The target is a putative ABC transport system ATP-binding protein from Microbacteriaceae.

Target sequence: MFQQFFLNPNASVLENVVLPLKIAGVGARERKARGIAVLAQLELDDKARNKAIDLSGGQKQRVVIARALVNNPKVIFADEPTGNLDSATGRLVEDMLFTLNKEHGITLVIVTHDTELAARCDRQMFIRDGREVRSLDNQGAAA

Starting minibinder sequence: MSMYERPAQYVAIAAPKGKKDWKVYEKDGKLIMEVPLDDGIILEIIIDKDGNVSVNKKPESERQ

Folding the sequences together gives this model.
């Protein structure tokens, strides 16, 4: 939940992405084909043979997203998905997430301190001490 | 380190078909949001007292 990145740094990008398929018993040829397809979706297929340690923070985050996509999920849960990224790089990653939402029918569940990221979603709750705290702006709009 | 209470954060949802028949309620000291998905599945988002977020799926027939 608090983890931003969880990649094997000495494994290739492709090996990191297809790990869920390998655990599920999917054969090597199919794993490779599906892994390359999700990497291409995130504009990272040219890095498939690179070691994960050699990627930028933004590229590493896209590999994490690709790994989440490789089993064709209905929902992605993202805890602070851009918390380690500068503003410009973070925006690119956010745009890719919302493309998945709008064009691929994926529901996003996002935990974040970033007010602008939360505002891009359909609904947001501001949580303090396990309880929802109302925003003055949201209270006026929600009434 | 993870024993410290989480600071205030947003829990935000983007669904492919927008907001429809979402429920928010409290049960046993937890905040629960139910988000209907396609195919008769309910996404259950649970926020506990410590601010931990978990996500489950359940069939619509088990909605209570």
């Amino acid at each position: 939940m608090f983890q931003q990145f969880f990649l094997n740094p000495n494994a290739s990008v492709l090996e990191n992405v297809v790990l869920p398929l390998k655990i599920a018993g999917v054969g090597a040829r199919e794993r490779k084909a599906r892994g390359i397809a999700v990497l291409a979706q995130l504009e990272l297929d040219d890095k498939a043979r690179n070691k994960a340690i050699d990627l930028s923070g933004g590229q590493k985050q896209r590999v994490v997203i690709a790994r989440a996509l490789v089993n064709n999920p209905k929902v992605i849960f993202a805890d602070e998905p851009t918390g380690n990224l500068d503003s410009a790089t973070g925006r690119l990653v956010e745009d890719m997430l919302f493309t998945l939402n709008k064009e691929h029918g994926i529901t996003l569940v996002i935990v974040t301190h970033d007010t602008e990221l939360a505002a891009r979603c359909d609904r947001q709750m501001f949580i303090r001490d396990g309880r929802e705290v109302r925003s003055l702006d949201n209270q006026g709009a929600a009434a | 380190m993870s024993m410290y209470e989480r600071p205030a954060q947003y829990v935000a949802i983007a669904a492919p078909k927008g907001k429809k028949d979402w429920k928010v309620y409290e049960k046993d000291g937890k905040l629960i949001m139910e988000v209907p998905l396609d195919d008769g599945i309910i996404l259950e988002i649970i926020i506990d007292k410590d601010g931990n977020v978990s996500v489950n799926k359940k069939p619509e027939s088990e909605r209570q």

All structures and binding outcomes here are computed predictions, not measurements.

Relative to the starting design, our first baseline, A15H/K19V/L31F seems in the prediction to leave complex formation unaffected. Binder H15 keeps the backbone hydrogen bond to target D122 and adds a hydrogen bond to target T107. Binder V19 settles against target D122 and R123, where lysine had no lasting contact, and binder F31 turns a glancing touch into packing on target I127, G130 and R131. Extra contacts need not make a better design, and the baseline stays.

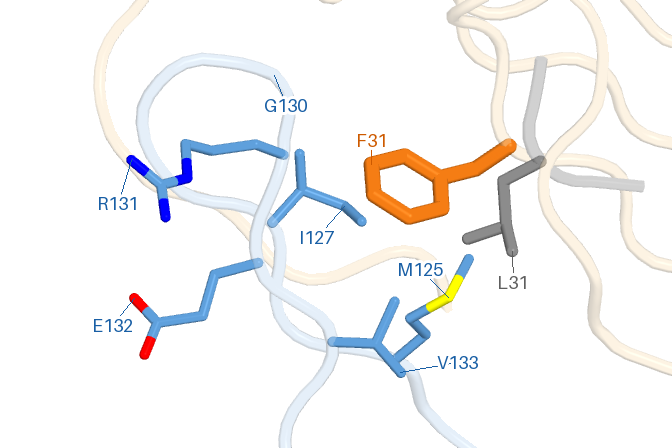
L31F near target I127, G130 and R131, with the old side chain in gray, the new one in orange and target residues in blue. The close-ups each come from a single predicted structure, whose polar contacts are dashed; only those that persist from model to model count as bonds in the text.

For this binder, Y10F/I13E/A15Y is predicted to hinder binding severely. In the baseline, binder Y10 and I13 lie in the first strand and pair with the target backbone, at T112 and at D122 and R123 respectively. The candidate cannot be placed reliably on the target and is dropped. A negative charge near target D122 may be responsible, but no mutation is tested alone.

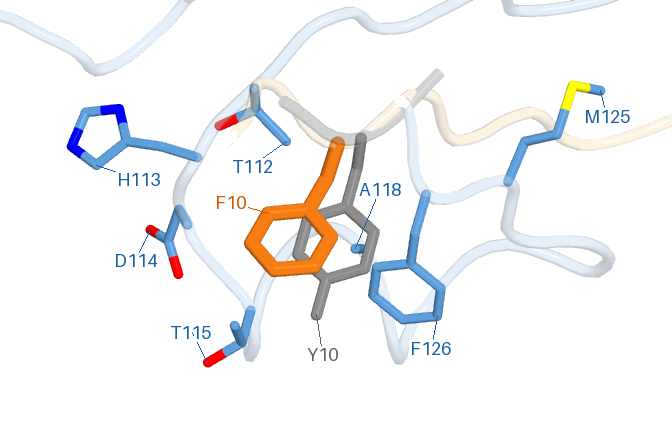
Y10F beside target T112, T115, A118 and F126.

The predicted effect of Q9F/I13V/W22I on binding, judged against the baseline, is an improvement. Binder position 9 gives up a hydrogen bond to target E80 and now packs against target I127 as well as V111, a nonpolar pair that plausibly suits phenylalanine. Binder V13 preserves its backbone pairing, and binder I22 rests on target R123 as tryptophan did. Binder P7 also gains a backbone hydrogen bond with target D129. All three mutations pass into the new baseline.

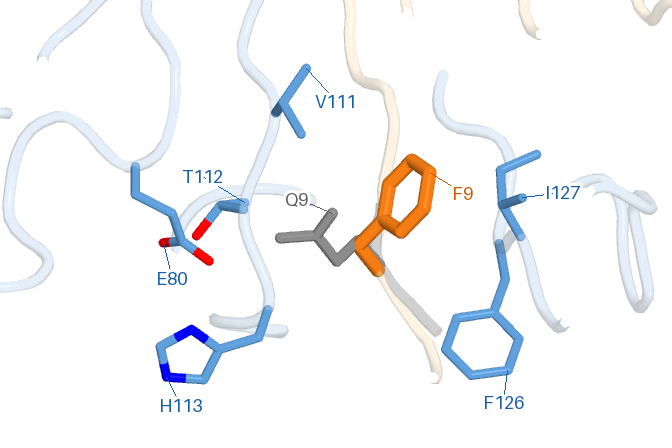
Q9F with target E80, V111 and I127.

Relative to the baseline, R6L/Y10D/K20E is predicted to strongly disfavor complex formation, and no dependable bound structure emerges. The mutations remove binder R6, which forms a salt bridge with target D79, and put a short, charged side chain where binder Y10 covers target A118 and F126. Burying that charge could be costly. Binder K20 has no persistent contact in this baseline, though its charge reversal may also matter. The candidate is discarded.

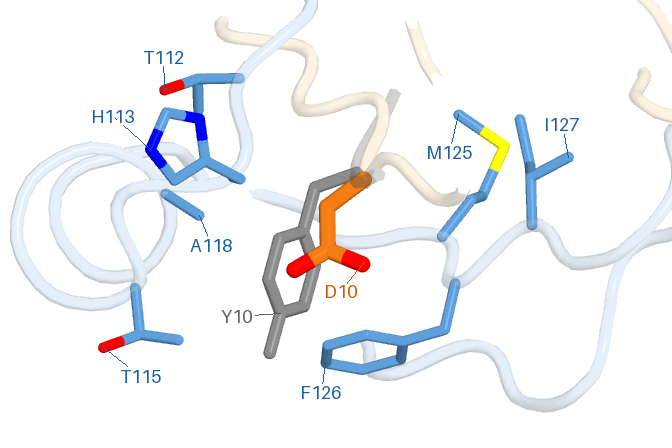
Y10D among target T115, A118 and F126.

For this binder, R6Y/A15R/K49N is modelled as binding-neutral. Binder position 6 exchanges its salt bridge with target D79 for packing on target D129, which suggests that the bridge is replaceable. Binder R15 makes the same backbone hydrogen bond to target D122 as alanine, and binder position 49 still only grazes the target. The baseline is unchanged.

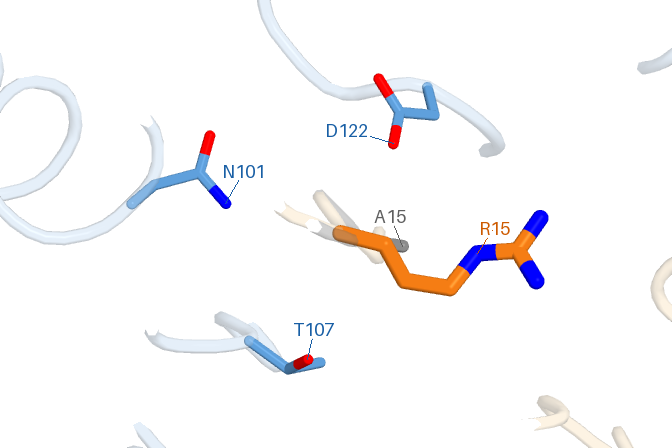
A15R next to target N101, T107 and D122.

The computed effect of P16V on binding is an improvement over the baseline. This binder residue, in the loop after the first strand, shifts from target G105 and T107 to target G105 and I106. Valine may fit better beside the isoleucine, or removing proline's ring may let the loop settle. Elsewhere, binder Y10 gains packing on target T112, while binder D39 loses a salt bridge with target K74. P16V is carried forward.

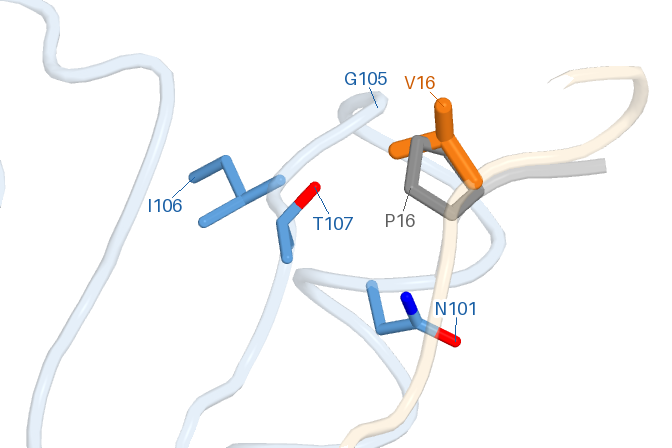
P16V alongside target G105, I106 and T107.

Compared with the baseline, R6S/A8S/M33I is expected to disfavor complex formation by a wide margin. Binder S6 replaces the salt bridge to target D79 with a hydrogen bond to target D129, binder S8 brings a polar group against target F126, and binder position 33 moves from target M125 to V109. Binder Y10 also loses its hydrogen bond to target T115 and some packing. The first strand may be seated less well, though the cause is not isolated. None of these mutations is kept.

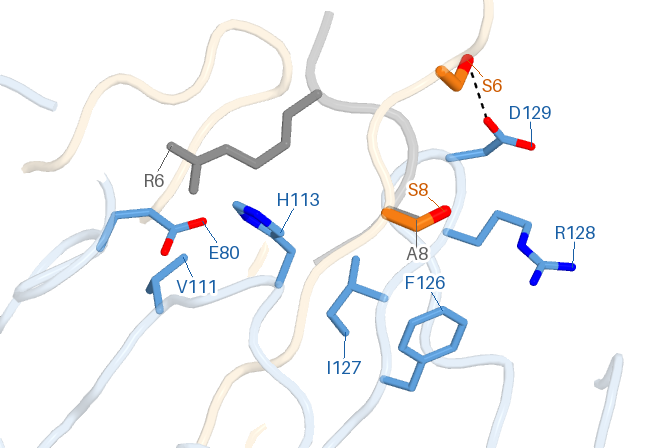
A8S and R6S near target F126, R128 and D129.

For this binder, A8Q/Y10H/K20A hinders predicted binding. Binder Q8 extends to target R128, and binder H10 gains a hydrogen bond to target Q124 but no longer reaches target D114. Binder A20 forfeits the salt bridge that lysine makes with target D122 in the current baseline. The smaller ring and the missing charge pair are both possible causes, and the baseline stands.

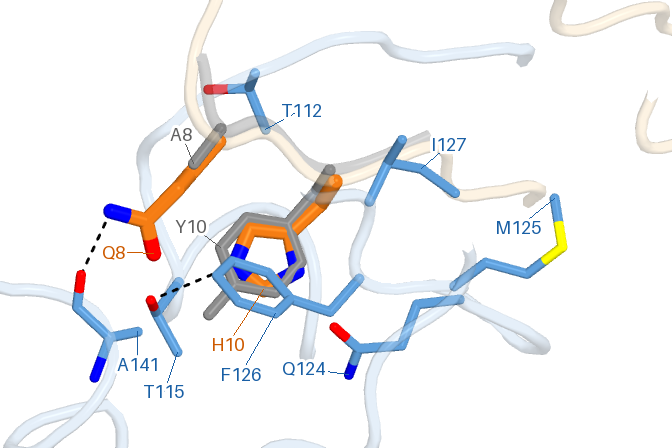
Y10H and A8Q with target T115, Q124 and F126.

Judged against the baseline, the effect of Y10I/A15P/V24T is an improvement in predicted binding. Binder I10 loses tyrosine's hydrogen bond to target T115, but retains the backbone pairing, stays on target A118 and F126, and reaches target L136. Binder P15, lacking a backbone NH, packs against target D122 instead of hydrogen bonding to it. Binder T24 and the backbone of binder I22 both gain hydrogen bonds to target R123. The benefit could come from the nonpolar fit, a stiffer loop or the new bonds, and the three mutations enter the baseline together.

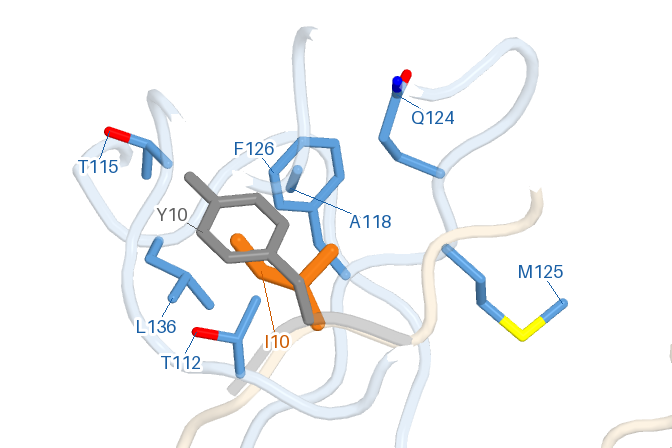
Y10I amid target A118, Q124, F126 and L136.

Relative to this baseline, P15N/K20F/I22Q seems in the model to strongly disfavor complex formation. Binder N15 adds hydrogen bonds to target T107 and D122, but binder F20 abandons the salt bridge with target D122 for contact with target R123. Binder Q22 loses its backbone bond to that arginine, and binder V11 and I47 both come off target I127. Removing binder K20 again accompanies a decline, hinting that its charge is useful. The candidate is set aside.

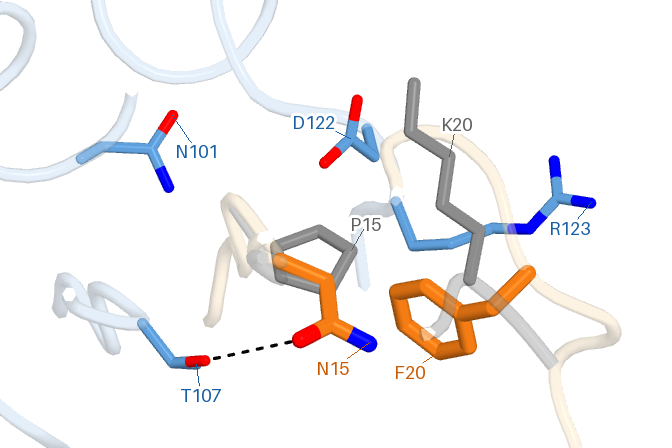
P15N and K20F beside target T107, D122 and R123.

For this binder, F9L/I10Q/L37M is computed to hinder binding. Binder L9 keeps its backbone bond with target I127 but stops packing on it. Binder Q10 hydrogen bonds to target T115 while losing target Q124 and L136, and binder position 37 moves from target T107 to K74. Reduced nonpolar packing along the first strand is a reasonable explanation, as is the lost backbone bond between binder P7 and target D129. The baseline is retained.

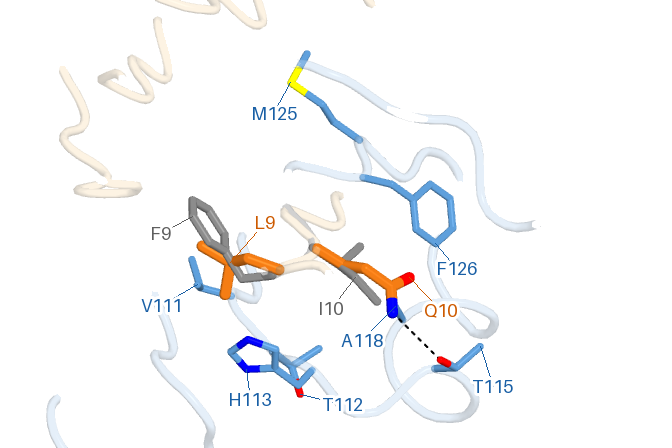
I10Q and F9L near target V111, T115 and F126.

The predicted effect of V11P on binding, judged against the baseline, is a large reduction. Binder V11 pairs with the backbone of target M125 and leans on target I127, whereas the candidate has no trustworthy bound arrangement. Proline cannot donate a backbone hydrogen bond and fits poorly in the middle of a strand, so it probably disrupts the pairing. Valine stays.

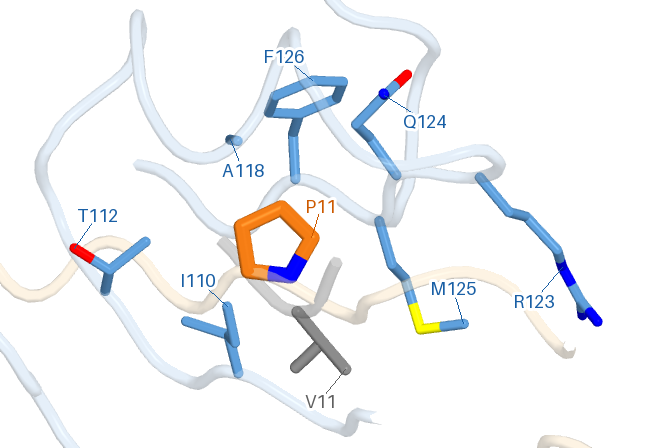
V11P with target I110, Q124 and M125.

Relative to the baseline, A14M is predicted to leave complex formation essentially unaffected. Binder M14 keeps alanine's backbone bonds and its packing on target F98, L108 and C121, and adds packing on target N101 and D122. Meanwhile, binder V11 loses target I127. The site appears to accept a longer side chain without rewarding it, and alanine remains.

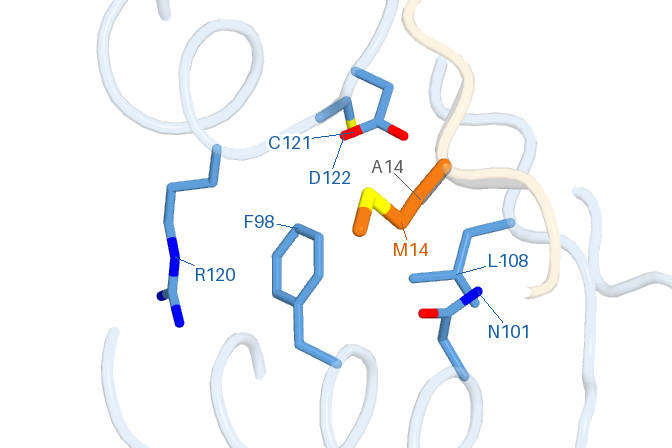
A14M among target F98, N101, L108 and C121.

For this binder, I10L is expected to be binding-neutral. Leucine holds the backbone bond with target T112 and still covers target T115, A118 and F126, trading target Q124 and L136 for H113. Either branched nonpolar shape seems adequate, so the contact with target L136 is probably not essential. The baseline keeps isoleucine.

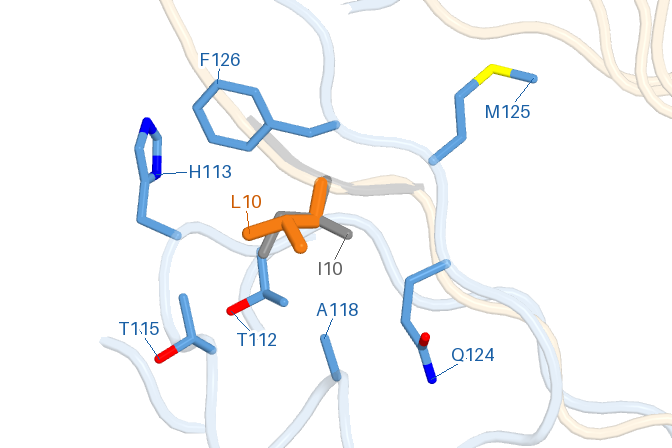
I10L next to target H113, T115, A118 and F126.

The modelled effect of A12L/V13D/T24E on binding is a steep reduction from the baseline, with no credible placement on the target. Binder A12 normally fits against target A118 and C121, where leucine may be too bulky. Binder D13 would put an acid near target D122, echoing the candidate containing I13E, and binder E24 replaces a threonine that hydrogen bonds to target R123. Any of these could contribute, and all are left behind.

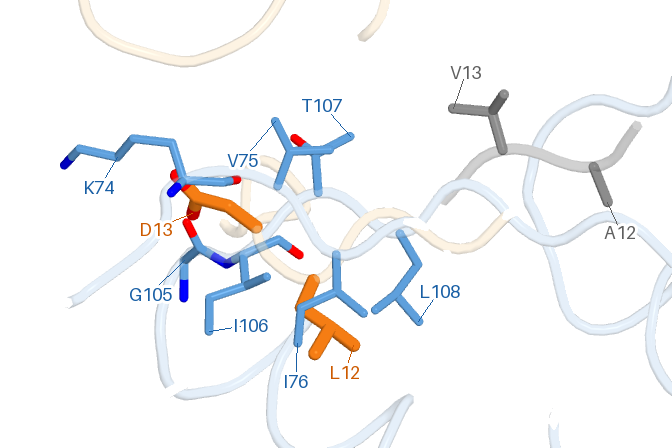
V13D and A12L, with the candidate laid onto the earlier design's pose, shown with target V75, I106, T107 and L108.

Relative to the baseline, M1L/V11I/L31G appears in the prediction to disfavor complex formation. Binder position 1 has no stable contact before or after, and binder I11 keeps its backbone pairing but loses target I127. Glycine at binder position 31 removes the packing on target M125, R131 and E132 and may also loosen the third strand. Binder L43 and V53 lose their target contacts too. The candidate is not adopted.

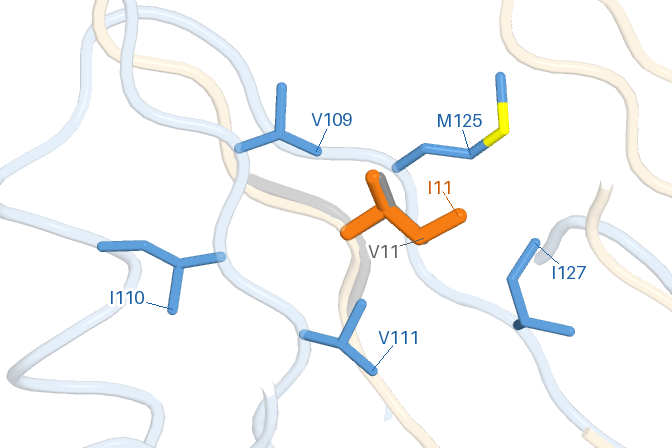
V11I beside target V109, V111, M125 and I127.

For this binder, V55Y is binding-neutral in the model. In the binder's fifth strand, tyrosine maintains the contact with target F77 and reaches target M1, while binder V53 slips off target V111. The gain and loss may offset each other, and the baseline keeps valine.

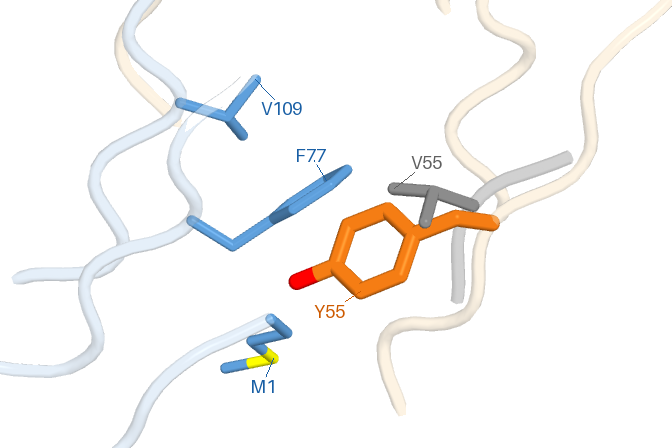
V55Y with target M1, F77 and V109.

The computed effect of M1G on binding, judged against the baseline, is neutral. Neither methionine nor glycine at the binder's N-terminus makes lasting contact with the target, which likely explains the indifference. The mutation is not carried forward.

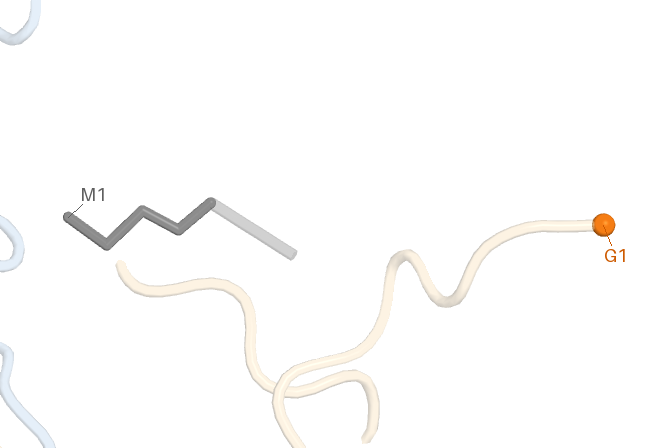
M1G, with the old binder laid onto the new pose and no target residue near enough to draw.

Relative to the baseline, V35D is predicted to disfavor complex formation. Both side chains, in the binder's third strand, merely brush target T107, so direct contacts explain little. Binder L37 does lose its packing on target T107, while binder I10 gains some on target T112. Aspartate is a poor strand former and may disturb the local fold. The baseline holds.

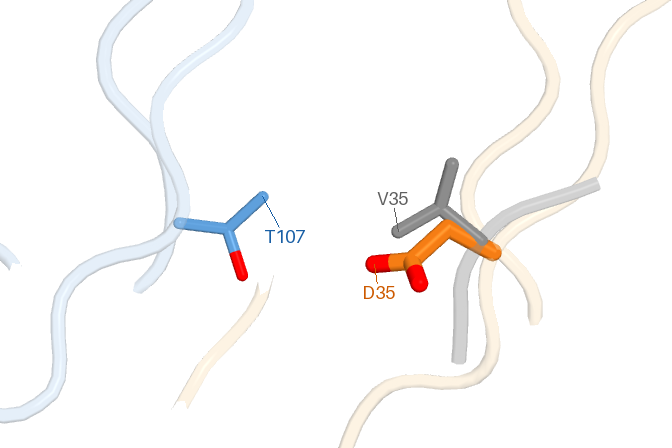
V35D near target T107.

The best design overall carries Q9F/Y10I/I13V/A15P/P16V/W22I/V24T. It is predicted to bind far better than the starting design, and its interface is modelled with confidence.

Final sequence: MSMYERPAFIVAVAPVKGKKDIKTYEKDGKLIMEVPLDDGIILEIIIDKDGNVSVNKKPESERQ

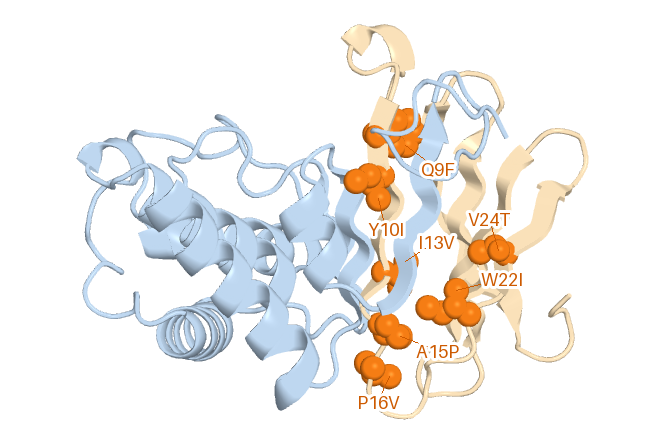
The whole final complex, with the target in pale blue, the binder in pale orange and side chains that differ from the start as orange spheres.

Against this target, the predictions favor a binder strand, positions 9 to 14, whose backbone pairs with target L108, I110 and T112 on one side and target D122, R123, M125 and I127 on the other. Its preferred side chains are nonpolar: phenylalanine at 9 against target V111 and I127, isoleucine or leucine at 10 against target A118 and F126, valine at 11 and 13, alanine at 12, and alanine or methionine at 14. Several of these preferences are inferred from grouped mutations.

Beyond that strand, valine at binder position 16 is the only predicted gain shown in isolation. The favored binder also has P15, a K20 that pairs with target D122, and I22 and T24 hydrogen bonding to target R123. Its nonpolar residues at 31, 33, 43, 45, 47, 53 and 55 cover target V75, F77, V109, V111, M125 and I127.

The predictions argue most directly against proline at binder position 11 and aspartate at 35. Grouped mutations also caution against acids at 10 or 13, polar residues at 8, bulk at 12, glycine at 31 and loss of the lysine at 20. Added contacts at binder positions 14, 19 or 55 bring no clear predicted gain, so preserving the paired strand and its nonpolar packing comes first.